Engineer: The target is a GntR family transcriptional regulator from Streptosporangiaceae: MSDGHAWLTGWRVYTQLADRLRDRIVAGEYAAGSVLPSEAKLCQEFGIARNTARRGLAILEDEGLIVTIPSKGRVITAAAATPHAVYRYQLIAGDLREQIRHGELAAGAALPSELSLRRRYGASRNTVRQALGLLEREGLVVAEHGRGRFVRS

The starting nanobody is: EVQLVESGGGLVQPGGSLTLSCAASGSISGILVNAWYRQAPGKKRELVAGILYNGTTFYMDSVKGRFTISRDNAKNSVYLQMNSLRAEDTAVYYCAAITNRRSPGGPYLAYWGQGTLVTVSS

Modelled complex:
């Protein structure tokens, strides 16, 4: 039990953590390039389990607000007011777009499945679907019923 | 396969300067951050400096104000300007290109150079 403030209990605690940290980032509590408190400190502050903290942080990472850097921690990508930070789905779409442009994903070839892309990027189903949707809107990828998605010929 | 090649290491006196360069042999898709790491004898590899896809930079505390990371996307190159060098900066320096690909719960996939030695001694 933590410090006597009713916190992060009830429905989807990891979403509440994400909302709280997003508010702090938006309010400018953390400068771009700085590091968020450690998982251990977040667990201590909010009275939550390690996995719950990780799930909440994954939401922020999917939103492009933080990046996990080996040997450094979770680095703030930009202040909320800067147009330089982009959603994770846009970064994933950009990576696939580059692979198509460079021929690593050949015209007419099948894209990896949604499950494979979730594994490749460590991203949620919704994030992967958003990335694929962006590529479809751009005319680089077509969905074929029952067959998946393909690089447009 | 794309390779990262460091250069610019060498022997330098305390207080001196060096510029490290990291050139990619080709284009790497999905780069999230370009970084410099270092490893001194008997120590763990540690992050020295990084520059994110959006240009945001970050540094380890002991090098802030002395080291500057920069990137030239047209040349597929990343640089580390090291000023006011100290004996504690002696290490093998590695450049890394960390992509946005990762296993669930795992670290991002990265490309690593072979390293360049920097020795700071009187």
């Amino acid at each position: 039990m933590s410090d006597g403030h009713a916190w992060l209990t009830g429905w989807r605690v990891y979403t509440q953590l994400a909302d709280r940290l997003r508010d702090r980032i938006v309010a400018g509590e953390y400068a771009a390039g700085s590091v968020l408190p450690s998982e251990a400190k977040l667990c201590q502050e909010f009275g939550i389990a390690r996995n719950t903290a990780r799930r909440g942080l994954a939401i922020l990472e999917d939103e492009g607000l933080i990046v996990t850097i080996p040997s450094k921690g979770r680095v703030i990508t930009a202040a909320a007011a800067t147009p330089h930070a982009v959603y994770r789905y846009q970064l994933i779409a950009g990576d696939l777009r580059e692979q198509i442009r460079h021929g690593e994903l050949a015209a007419g070839a099948a894209l990896p499945s949604e499950l494979s892309l979730r594994r490749r990027y460590g991203a949620s189903r919704n994030t992967v679907r958003q990335a694929l949707g962006l590529l479809e809107r751009e005319g680089l990828v077509v969905a074929e019923h029952g067959r998946g998605r393909f690089v447009r010929s | 396969e794309v390779q990262l090649v460091e250069s610019g290491g060498g022997l330098v006196q305390p207080g001196g300067s060096l510029t490290l360069s990291c050139a990619a042999s080709g284009s790497i898709s999905g780069i999230l951050v370009n970084a410099w790491y270092r490893q001194a004898p008997g120590k763990k590899r540690e992050l020295v400096a990084g520059i994110l896809y959006n240009g945001t930079t970050f540094y380890m505390d002991s090098v802030k104000g002395r080291f500057t990371i920069s990137r030239d996307n047209a040349k597929n190159s990343v640089y580390l300007q090291m000023n006011s060098l100290r004996a504690e900066d002696t290490a093998v320096y590695y450049c890394a290109a960390i992509t946005n690909r990762r296993s669930p719960g795992g670290p991002y996939l990265a490309y690593w150079g072979q390293g360049t030695l920097v020795t700071v001694s009187s």

Analyst: All structures and binding changes here are computed, and none is confirmed by measurement.

Engineer: Numbering sequentially along each chain, binder T56 in CDR2 touches target A32 and hydrogen-bonds to the backbone of target T77. Can T56V out-bind the starting design?

Analyst: Yes, it is predicted to, and it becomes the running best. Valine loses the hydrogen bond but stays against A32, suggesting that a compact nonpolar group suits this spot.

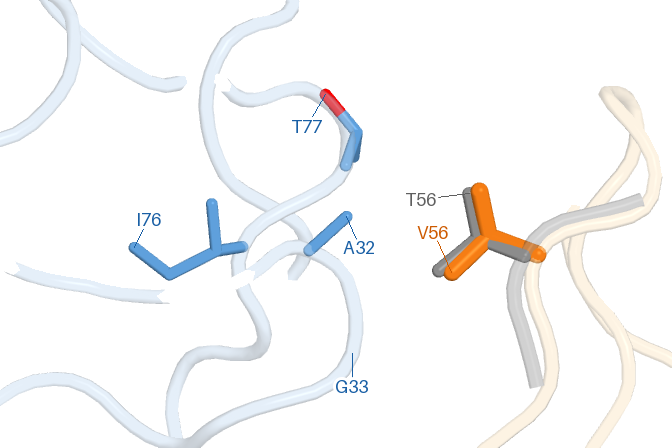
T56V beside target A32 and T77, with the old side chain gray, the new one orange and target residues blue. Here and below, any dashes link polar atoms that lie close in one sampled model; some don't hold up in repeat predictions, and the text doesn't count them.

Engineer: Binder Y53 in CDR2 rests on target V86 and L91. How does Y53F compare with the running best?

Analyst: Predicted affinity is about the same, so tyrosine stays. Phenylalanine keeps those contacts, so the hydroxyl seems dispensable.

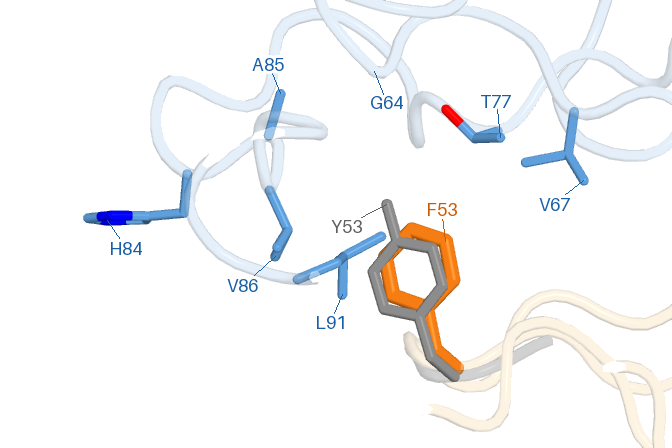
Y53F near target V86 and L91.

Engineer: In CDR1, G30's backbone hydrogen-bonds to target D95 and L32 touches target V67. In CDR2, N54 bonds to the target's T77 backbone. Does G30K+L32W+N54T hurt or help?

Analyst: It hurts predicted binding badly. No reliable bound arrangement emerges. Added bulk may crowd the interface, but no single mutation can be blamed.

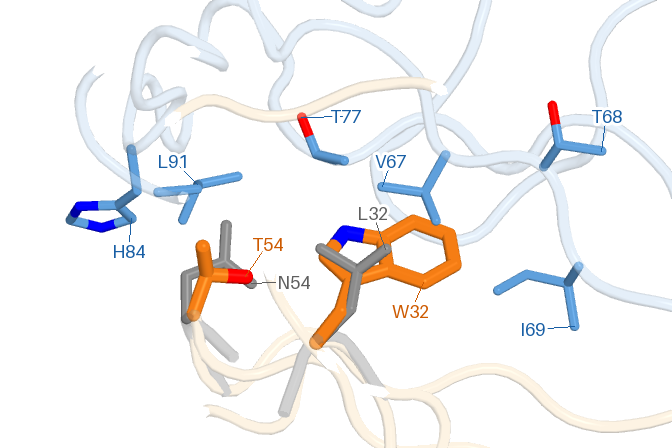
L32W and N54T, laid onto the earlier pose, near target V67 and T77.

Engineer: CDR3's R101 forms a salt bridge with target D95 and lies against target R120 and Y121. Does binding get worse or better with R101Y?

Analyst: Far worse, by prediction. The binder's placement becomes uncertain, perhaps because tyrosine cannot make up for the salt bridge in this version of the loop.

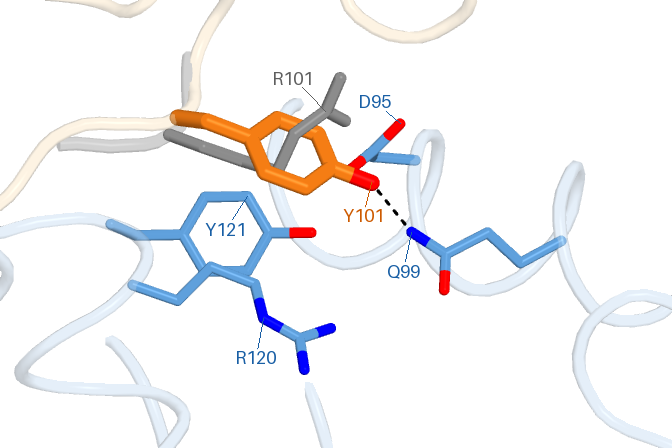
R101Y near target D95, R120 and Y121.

Engineer: Next door, binder N100 hydrogen-bonds through its backbone to target R88, bonds to the target's L91 backbone and touches target Y121. What's the verdict on N100P?

Analyst: Unfavourable, with much weaker binding expected. No trustworthy complex appears. Proline lacks a backbone NH and restricts the chain, which may distort CDR3.

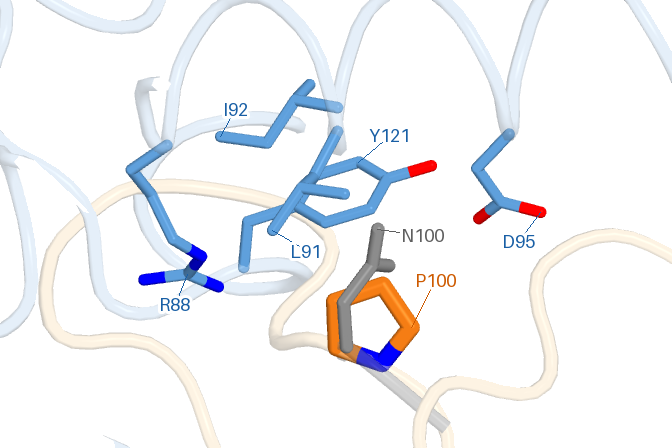
N100P, laid onto the earlier pose, near target R88, L91 and Y121.

Engineer: CDR3's I98 only grazes target I69 and P70, while binder N100 and R101 make the contacts just described. Is I98L+N100L+R101Y likely to strengthen binding?

Analyst: Yes, the prediction improves, and these mutations join T56V in the running best. L98 sits against target P70. L100 keeps the backbone bond to target R88 and nestles against target L91 and Y121. Y101 hydrogen-bonds to target D95 and Q99 while contacting R120 and Y121. Since R101Y alone does poorly, the tyrosine apparently depends on one or both leucines, perhaps for nonpolar packing that seats the loop.

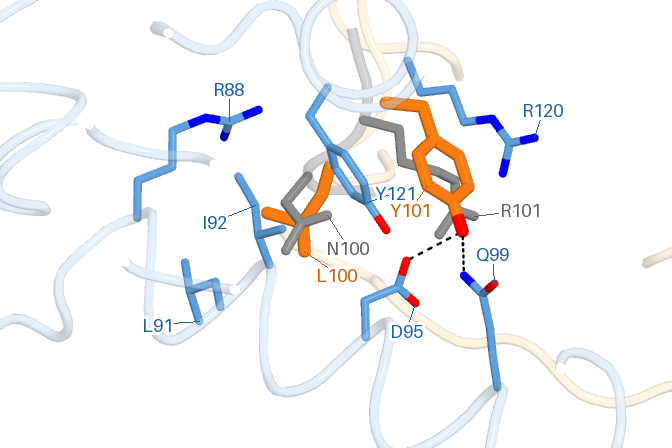
N100L and R101Y among target L91, D95, Q99 and Y121.

Engineer: Binder V56 touches target A32. CDR3's R102 forms a salt bridge with target E61 and bonds backbone to backbone with target R120 and G122. Can V56A+R102Y out-bind the running best?

Analyst: No, it is predicted to fall far short. Alanine hardly reaches A32, and tyrosine keeps the R120 backbone bond but loses the salt bridge. Either loss could matter.

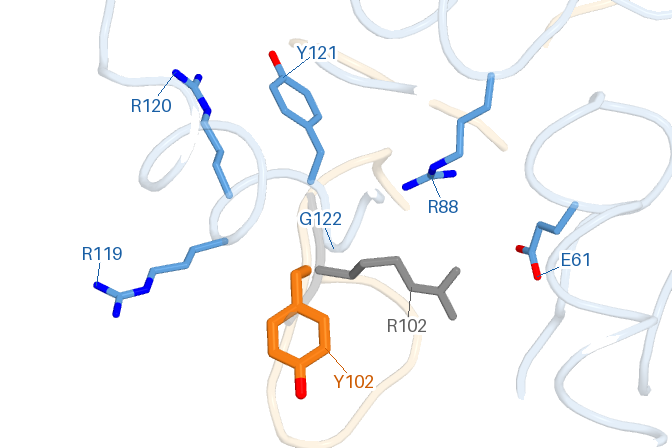
R102Y near target E61, R120 and G122.

Engineer: Binder L100 lies against target L91 and Y121, and binder Y101 bonds to target D95 and Q99. How does L100A+Y101R compare in affinity?

Analyst: It falls short of the running best in the prediction. Arginine regains the D95 salt bridge, but alanine no longer reaches L91. The charge pair may not repay the lost packing.

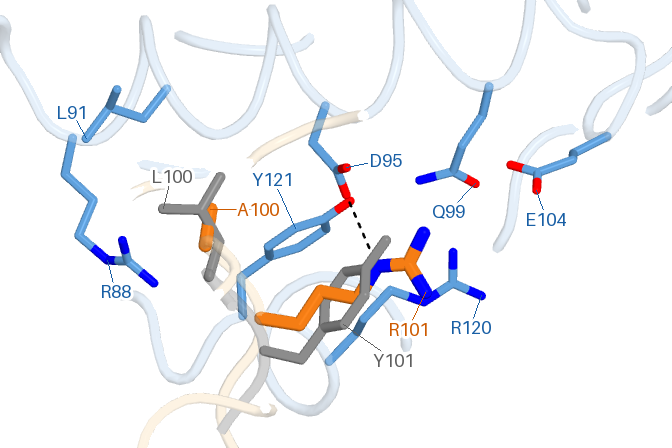
L100A and Y101R near target L91, D95 and Y121.

Engineer: Binder Y53 contacts target V86 and L91, and binder V56 meets target A32. Say whether Y53F+V56Y hurts or helps.

Analyst: It hurts modelled binding greatly. F53 keeps its contacts and Y56 adds target A79, but binder L52 leaves target V67. With Y53F neutral earlier, bulk at 56 is a plausible cause, though the contacts hardly explain so large a drop.

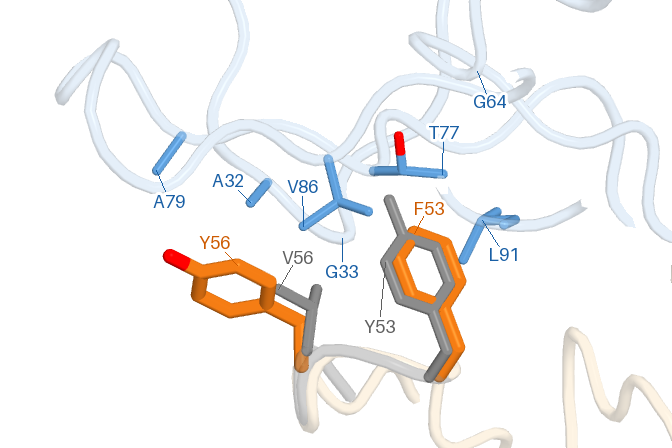
Y53F and V56Y near target A32, A79, V86 and L91.

Engineer: Binder L100's backbone bonds to target R88, and binder Y101 engages target D95. Is binding worse or better with L100P+Y101R?

Analyst: Much worse, as computed. Proline touches target L91 but loses the R88 bond, and arginine pairs with target E61 and D62 instead of D95. Arginine does reach D95 beside alanine, so proline probably reshapes the loop.

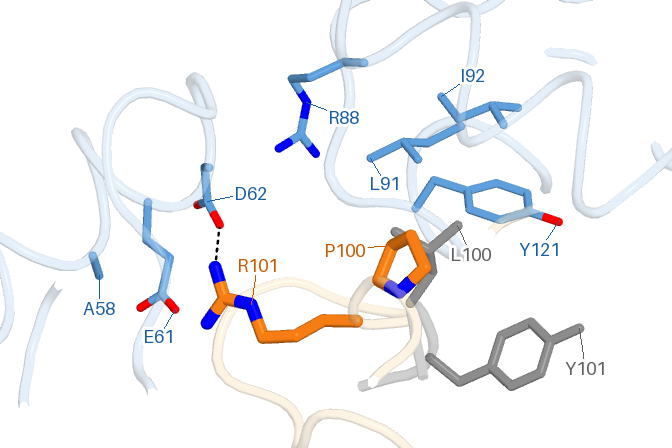
L100P and Y101R near target E61, D62, R88 and L91.

Engineer: CDR1's S29 hydrogen-bonds to target D95 and touches target E98, while binder Y53 still rests on target V86 and L91. What's the verdict on S29W+Y53F?

Analyst: Favourable: predicted binding improves, and both mutations enter the running best. Tryptophan gives up the D95 bond but spreads across target E98, H102 and E104, and F53 keeps the same partners. Given the earlier tie for Y53F, tryptophan's broad ring is the likelier contributor, though it is not tried alone.

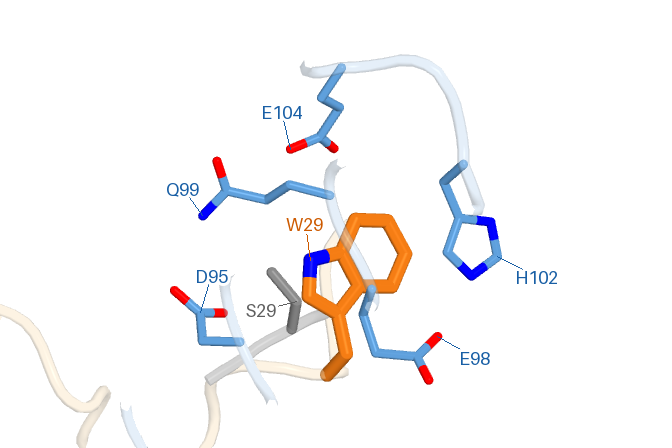
S29W beside target E98, H102 and E104.

Engineer: Binder W29 now covers that patch, and binder L100 contacts target R88, L91, D95 and Y121. Is W29Y+L100Q likely to strengthen binding?

Analyst: No, it is expected to weaken it sharply. Tyrosine reaches only target E98. Glutamine bonds to the target's L91 and I92 backbones but loses the R88 bond. A smaller ring and a polar group in greasy surroundings may both be costly.

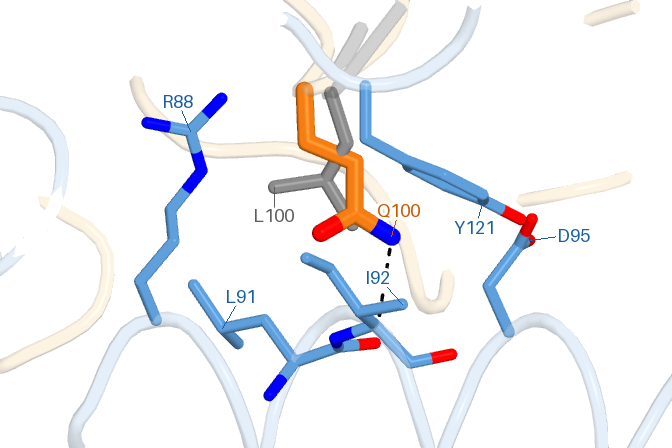
L100Q near target R88, L91 and I92.

Engineer: Binder L100 and Y101 both lean on target D95 and Y121. CDR3's Y108 hydrogen-bonds to target E61 and touches target V67. Can L100V+Y101F+Y108A out-bind the running best?

Analyst: No, its predicted binding falls far short. The binder has no dependable placement, so contacts offer no explanation. Lost hydroxyls and reduced packing are both candidates.

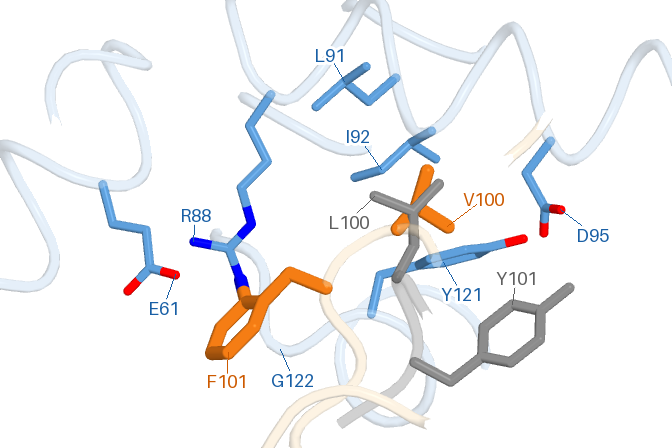
L100V and Y101F near target L91, D95 and Y121.

Engineer: Binder W29 covers target E98, H102 and E104, binder L100 meets target L91, and binder R102 pairs with target E61. How does W29T+L100E+R102M compare with the running best?

Analyst: Its computed affinity is far lower. The binder shifts, and none of the new residues holds a stable contact. Losing a large ring and a salt bridge while charging a nonpolar position probably removes too much support.

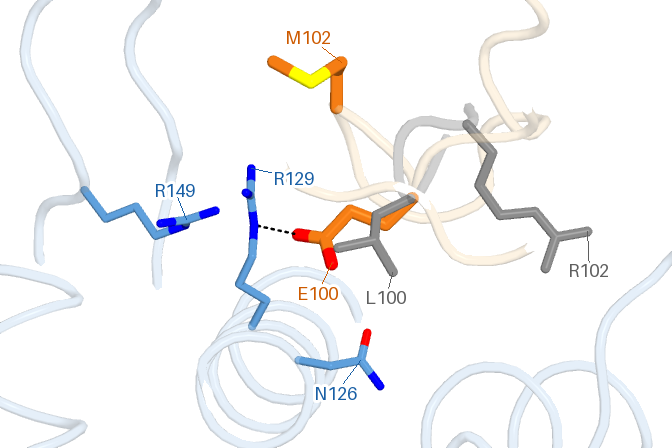
R102M and L100E, with the old binder laid onto the new pose, near target N126, R129 and R149.

Engineer: Binder Y108 bonds to target E61 and lies against it and target V67. Does Y108K hurt or help?

Analyst: It hurts predicted binding severely. Lysine forms a salt bridge with E61 but loses V67 and sits near the target's positive R88. Repulsion and lost ring packing likely outweigh the new pairing.

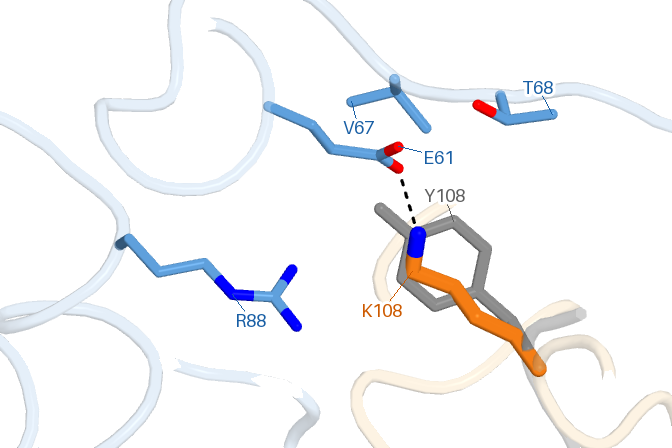
Y108K near target E61, V67 and R88.

Engineer: Which design is best overall?

Analyst: The one carrying S29W+Y53F+T56V+I98L+N100L+R101Y, which has a confidently modelled interface and is predicted to bind far better than the start: EVQLVESGGGLVQPGGSLTLSCAASGSIWGILVNAWYRQAPGKKRELVAGILFNGVTFYMDSVKGRFTISRDNAKNSVYLQMNSLRAEDTAVYYCAALTLYRSPGGPYLAYWGQGTLVTVSS

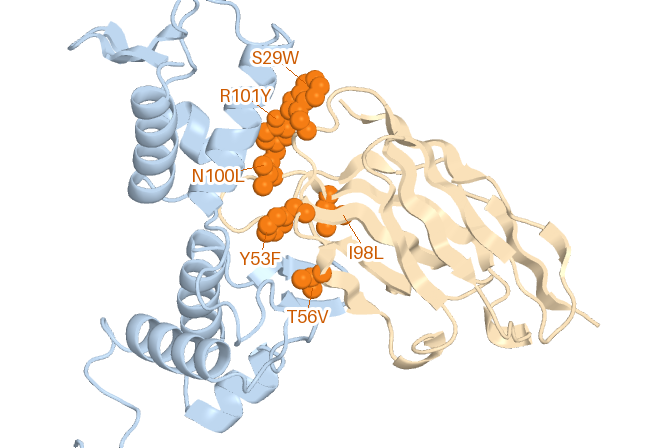
The final complex, with the target pale blue, the binder pale orange and side chains that differ from the start as orange spheres.

Engineer: What does this target want from a binder?

Analyst: In CDR3, the predictions favor leucine at 100 against target L91 and Y121, and tyrosine at 101 bonding to target D95, adopted together with leucine at 98. They also favor keeping binder R102 and Y108 at target E61. Elsewhere, they favor a broad aromatic at 29 over target E98, H102 and E104, either phenylalanine or tyrosine at 53 against target V86 and L91, and compact, nonpolar valine at 56 beside target A32.

They argue against proline at 100, lysine at 108 near target R88, and tyrosine at 101 without the accompanying leucines. Combinations that shrink L100 or make it polar, resize V56, replace R102, or enlarge binder positions 30 and 32 also fare poorly, though individual blame there remains uncertain.